Researcher: What is the target?

Modeller: A LysM peptidoglycan-binding domain-containing protein from Chloroflexota, possibly just one domain of it. The site in question spans helices and neighbouring loops. All structures and binding outcomes here are computed predictions, not assay measurements.

Researcher: The target sequence is: MEEKERQAEAAAREEAAEVESRRTYAAEAKAAAAGRTYVVKSGDTLSGIALDMYGDAGRWPEIFEANKDKIKDPNLIYPGQELRIP

The starting minibinder, 93 residues long, is: SISAEEFAKLLEEYLKKGDLEGIKKIVRKVRKEGKPTREQLIALLKAHRKILEERGAEEIEKYYVDKMLEEAEKGKFVEGAFYNIADVILSYQ

What do the replacements I60L and E70K do to its affinity?

Modeller: They raise predicted affinity. The start has no reliable placement on the target, but this variant does. On binder helix 4, Leu60 only grazes target Glu62 and Lys70 makes no lasting contact, so their contacts hardly explain the gain. Both carry forward into the reference, the best design so far, on which each step builds.

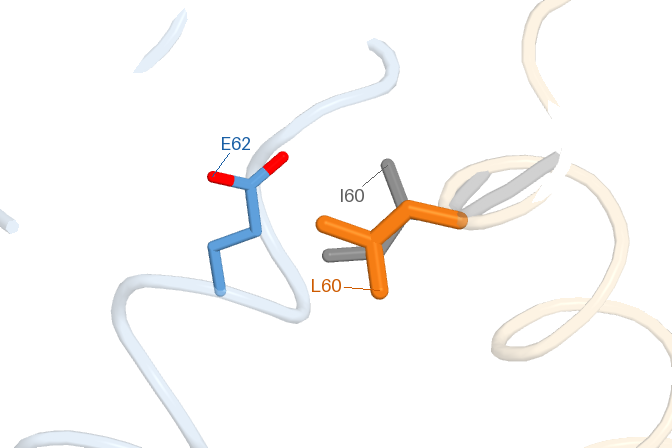
I60L near target Glu62, with the old binder overlaid on the new pose, the old side chain gray, the new one orange and target residues blue. Each close-up shows one of several predicted models, with close polar atoms joined by dashes; some don't hold up in repeat predictions, and the text doesn't count them.

Researcher: Are K70M and N84Q likely to harm binding?

Modeller: No, they are predicted to be neutral. Binder position 70 stays off the interface. On helix 5, Asn84 hydrogen-bonds to the side chain and backbone of target Ser47 and rests against target Trp60. The longer Gln84 bonds to the target's Leu46 and Ser47 backbones and to Asn75. Binder Tyr64 and Lys76 also gain polar contacts with target Lys68 and Asp73, respectively, but there is no net benefit and the reference stays.

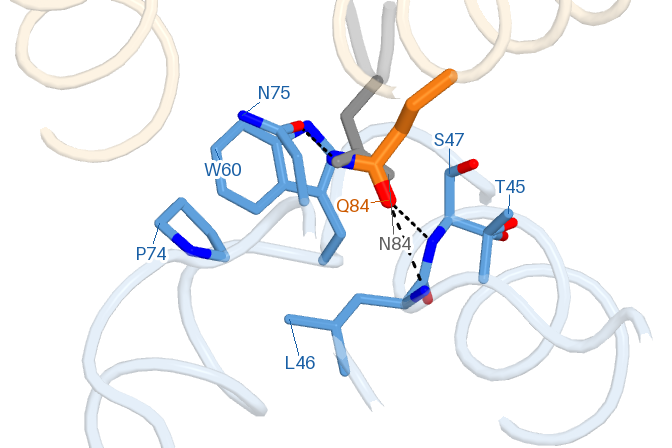
N84Q with target Leu46, Ser47, Trp60 and Asn75.

Researcher: Should I prioritize N84V with D87R?

Modeller: No, predicted binding falls sharply, and the binder has no dependable pose. In the reference, Asn84 and Asp87 both hydrogen-bond to target Ser47. Valine's side chain cannot do that, and arginine is much longer than aspartate and opposite in charge, so the pair probably dismantles this polar anchor.

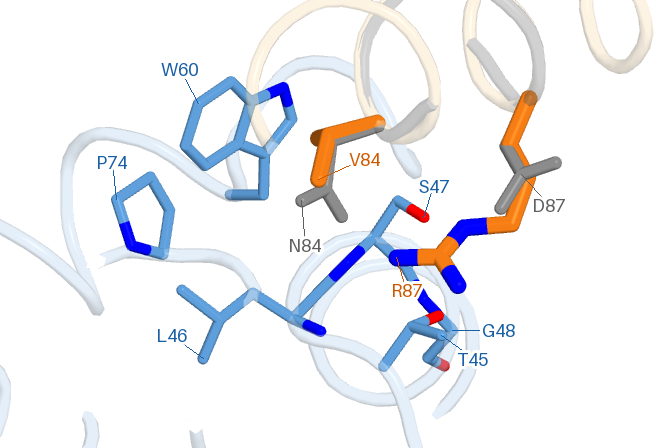
N84V and D87R overlaid on the reference pose, near target Thr45, Ser47 and Trp60.

Researcher: How does Y64N with K70E look for binding?

Modeller: Poor; modelled binding deteriorates greatly and the placement becomes uncertain. Tyr64, on binder helix 4, lies against target Pro61, Glu62 and Glu65, a surface that asparagine is probably too small to cover. Binder Lys70 has no stable contact, though reversing its charge could also matter.

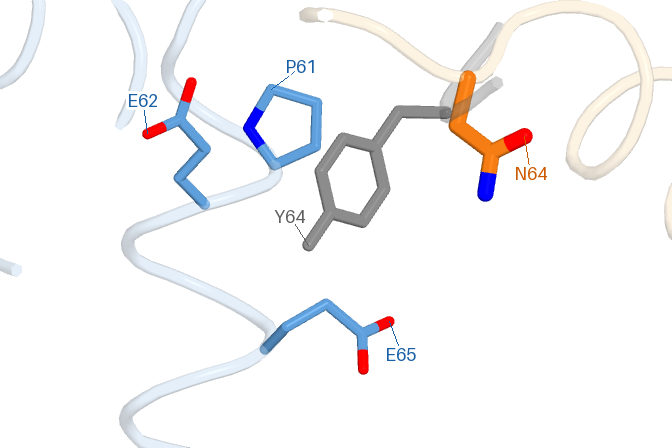
Y64N overlaid on the reference pose, beside target Pro61, Glu62 and Glu65.

Researcher: What do E61L and N84T do to affinity?

Modeller: They lower predicted affinity, leaving no well-defined pose. Glu61, on binder helix 4, sits near the like-charged target Asp56, so leucine might relieve some repulsion. Threonine, however, is shorter than asparagine and may miss the bonds to target Ser47.

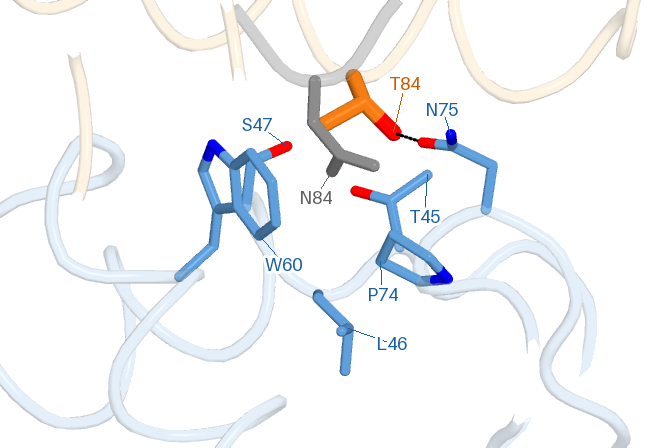
N84T with target Thr45, Ser47, Trp60 and Asn75.

Researcher: Are Y64R and N84Y likely to be harmful?

Modeller: Yes, very harmful in the prediction, with no trustworthy docking. The binder trades the ring against target Pro61 for a flexible, charged chain, and the compact amide at target Ser47 for a bulky ring. Either could be responsible.

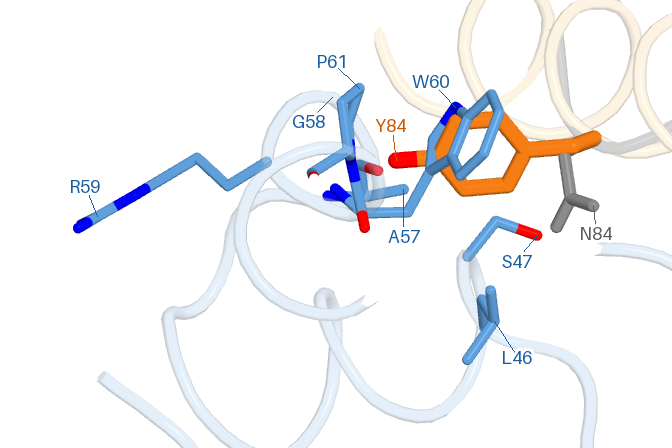
N84Y overlaid on the reference pose, near target Ser47, Ala57 and Trp60.

Researcher: Does Y64W with K67Y deserve priority?

Modeller: No, expected binding drops steeply and no clear pose remains. Lys67, on binder helix 4, forms a salt bridge with target Glu65, although it also lies near target Lys68. Tyrosine cannot keep that bridge, and tryptophan may be too large for the place binder Tyr64 occupies.

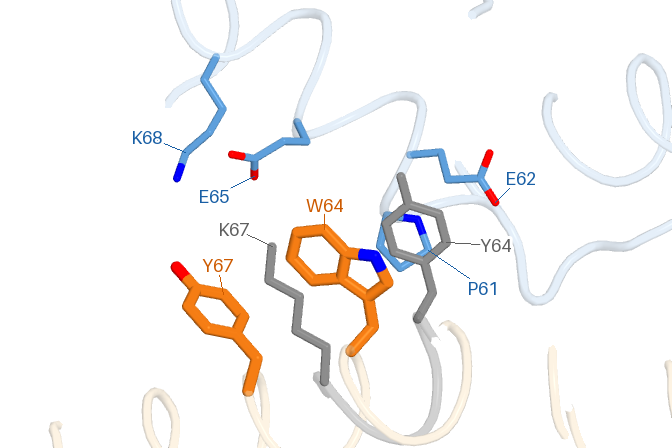
Y64W and K67Y with target Pro61, Glu62, Glu65 and Lys68.

Researcher: How does Y64W look with K67H instead?

Modeller: Also poor; predicted binding is far below the reference, again without a settled pose. The shared tryptophan is a suspect, but both variants also remove the lysine that pairs with target Glu65, so the causes cannot be separated.

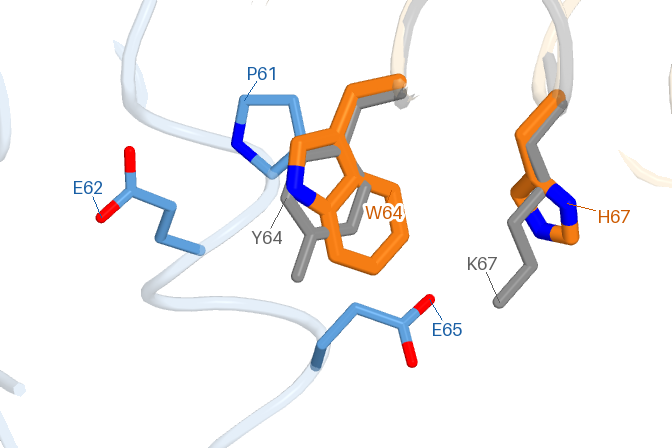
Y64W and K67H overlaid on the reference pose, beside target Pro61, Glu62 and Glu65.

Researcher: What do Y64Q and V88S do to affinity?

Modeller: They lower computed affinity greatly, and the binder's position is unresolved. Val88, on binder helix 5, normally sits against target Ala57 and Gly58, while binder Tyr64 covers target Pro61. Smaller, polar side chains plausibly weaken both patches of packing.

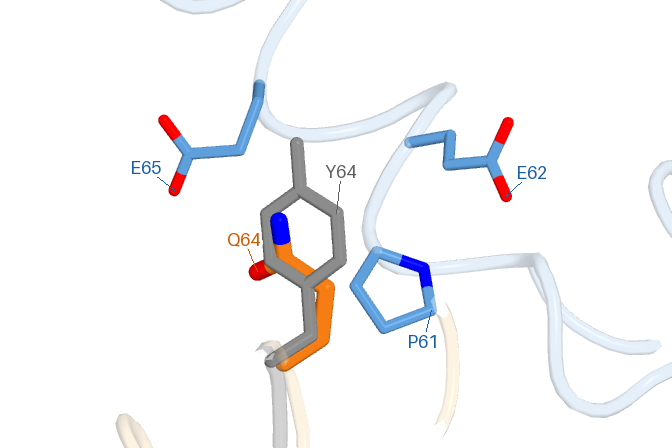
Y64Q overlaid on the reference pose, beside target Pro61, Glu62 and Glu65.

Researcher: Is G80W with N84Y likely to hurt binding?

Modeller: Yes, the predicted loss is large, and no reliable pose emerges. Gly80, on binder helix 5, just brushes the target loop from Asp73 to Asn75. Two large rings may crowd this face, and the bonds from binder Asn84's amide are given up too.

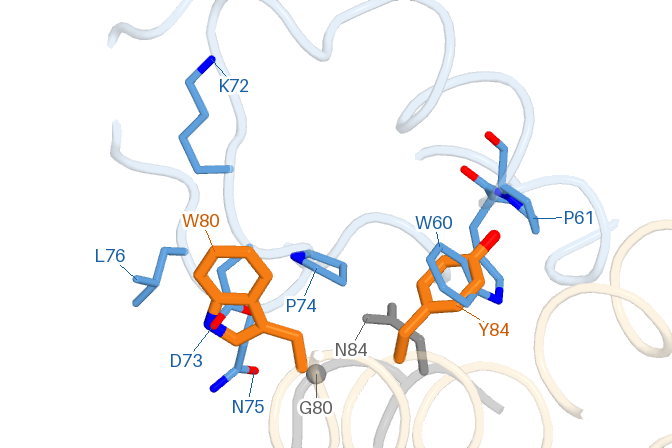
G80W and N84Y overlaid on the reference pose, near target Trp60, Asp73, Pro74 and Asn75.

Researcher: Should I prioritize E54K with M68T?

Modeller: Yes, predicted binding rises greatly, and this becomes the reference. Position 54, on binder helix 3, has no persistent contact before or after. On helix 4, Met68 leans on target Trp60, whereas Thr68 only skims target Asn75. Elsewhere, binder Lys76 gains a salt bridge to target Asp73, and binder Val78 and Ser91 meet target Asn75 and Leu51, respectively. Binder Tyr64 now also reaches target Trp60 and Phe64. The smaller threonine may let the surfaces settle together, though the charge reversal at 54 could contribute.

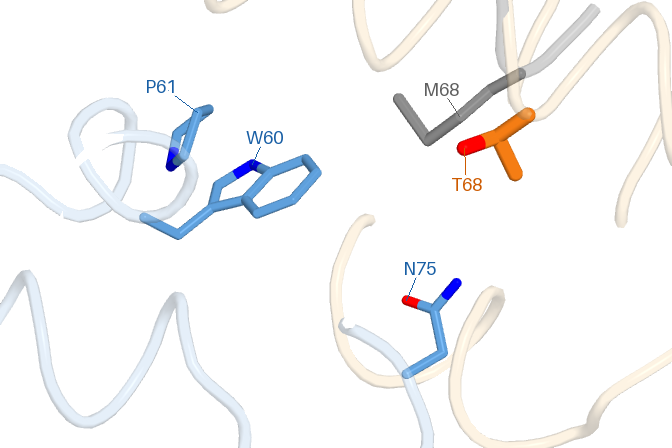
M68T with target Trp60, Pro61 and Asn75.

Researcher: How do E61S and Y83N look against this reference?

Modeller: Poor; modelled binding deteriorates sharply. Binder Glu61 now rests on target Gly58, which serine scarcely reaches. Tyr83, on binder helix 5, lightly touches target Thr45 and Ser47, and asparagine loses that touch. Such small changes do not fully explain so large a fall.

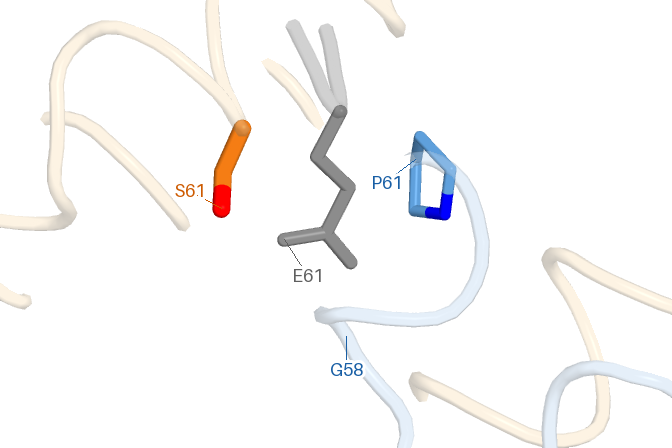
E61S with target Gly58 and Pro61.

Researcher: What do V88H and S91F do to affinity?

Modeller: They lower predicted affinity greatly, despite adding contacts. On binder helix 5, His88 keeps valine's contact with target Ala57 and hydrogen-bonds to the target's Gly58 backbone. Phe91 keeps serine's contact with target Leu51, adds target Val19, Gly48 and Ala57, and bonds through its backbone to target Arg23. Binder Arg28 even gains a salt bridge to target Glu15. The contacts do not explain the loss, though the added bulk may disturb the fit.

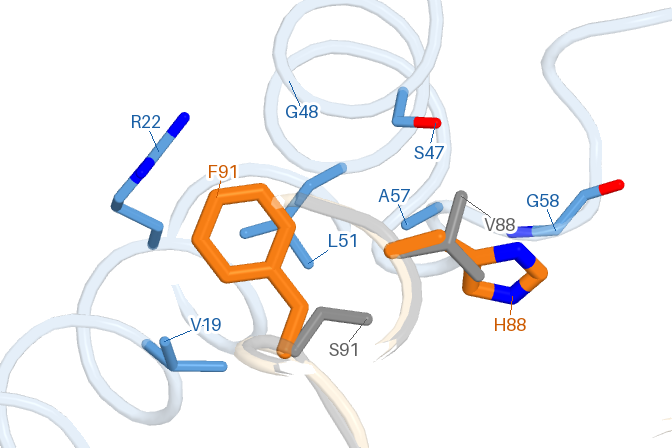
V88H and S91F near target Val19, Leu51, Ala57 and Gly58, with the old binder overlaid on the new pose.

Researcher: Are G80S and N84Q likely to be harmful?

Modeller: Yes, binding is predicted to weaken. Binder Ser80 bonds to the backbone of target Asn75, which glycine only brushes. Gln84 adds bonds to target Leu46, Pro74 and Asn75. However, binder Val78 loses its packing against target Asn75, and binder Asp87 its bond to target Thr45. The new bonds may come at the expense of their neighbours.

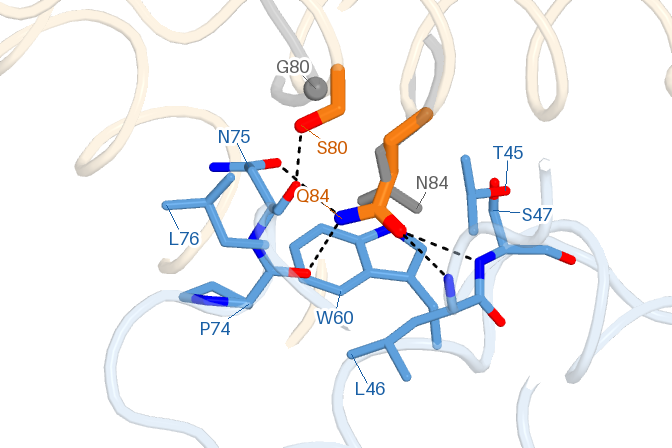
G80S and N84Q with target Thr45, Leu46, Ser47, Pro74 and Asn75.

Researcher: Should R31Y with E61M be a priority?

Modeller: No, computed binding falls. Arg31, on binder helix 2, grazes target Thr45, while tyrosine holds no contact. Binder Met61 lies on target Gly58 just as glutamate does. Binder Asn84 and Val88 gain contacts, but binder Glu58 comes near target Glu62, and that repulsion may contribute to the loss.

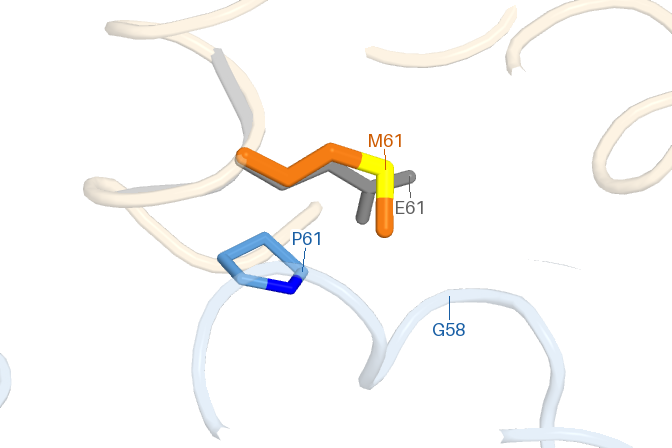
E61M near target Gly58 and Pro61, with the old binder overlaid on the new pose.

Researcher: How does Y64Q with N84Q look?

Modeller: Poor; predicted binding is much weaker, with no credible placement. Binder Tyr64 fits against target Trp60, Pro61 and Phe64 and hydrogen-bonds to target Glu65, while binder Asn84 holds target Ser47. Both other variants with Gln84 keep a pose, so losing the ring is the likelier cause.

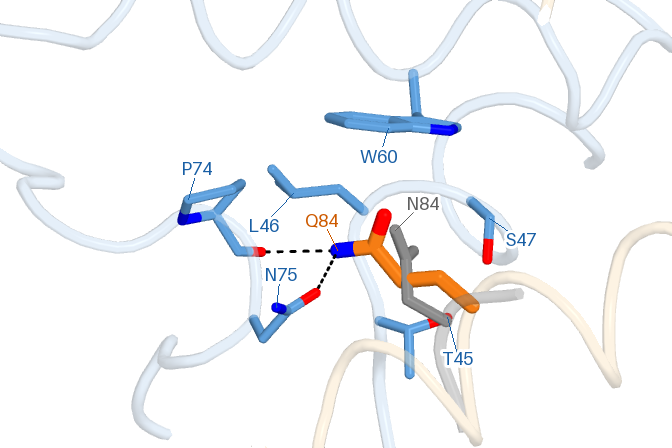
N84Q with target Thr45, Ser47, Trp60 and Asn75.

Researcher: Which design is best overall?

Modeller: The one carrying E54K, I60L, M68T and E70K, predicted to bind far better than the start and with a confidently modelled interface: SISAEEFAKLLEEYLKKGDLEGIKKIVRKVRKEGKPTREQLIALLKAHRKILEKRGAEELEKYYVDKTLKEAEKGKFVEGAFYNIADVILSYQ

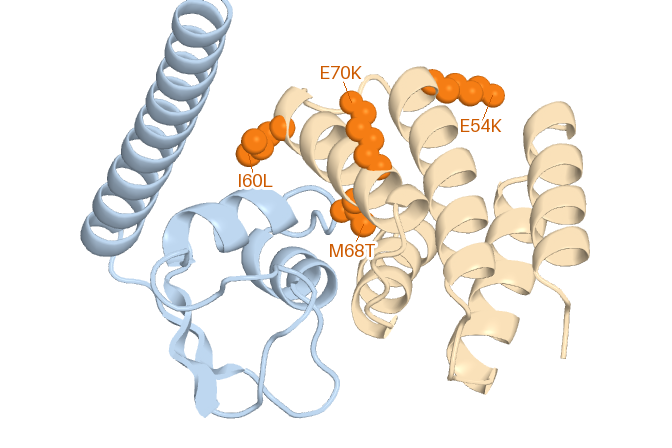
The whole final complex, with the target pale blue, the binder pale orange and side chains that differ from the start as orange spheres.

Researcher: What does this target want from a binder?

Modeller: The predictions favor two anchors, although replacements come in pairs, so individual roles are inferred. One is binder Tyr64, with a ring to cover target Trp60, Pro61 and Phe64 and a hydrogen bond to target Glu65. Beside it, binder Leu60 meets target Pro61 and Glu65, and binder Glu61 meets target Gly58. The other anchor is compact and polar: binder Asn84 and Asp87, bonding to target Ser47 and Thr45. Glutamine at 84 is tolerated in one pairing but brings no gain.

Around these, the predictions favor a positive Lys76 opposite target Asp73, and modest side chains elsewhere: binder Thr68, Val78 and Ala81 by target Asn75, Val88 on target Ala57, and Ser91 on target Leu51. They argue against replacing binder Tyr64, shortening 61 and 83 together, or adding bulky rings at 80, 84, 88 and 91. Extra contacts alone do not ensure better predicted binding.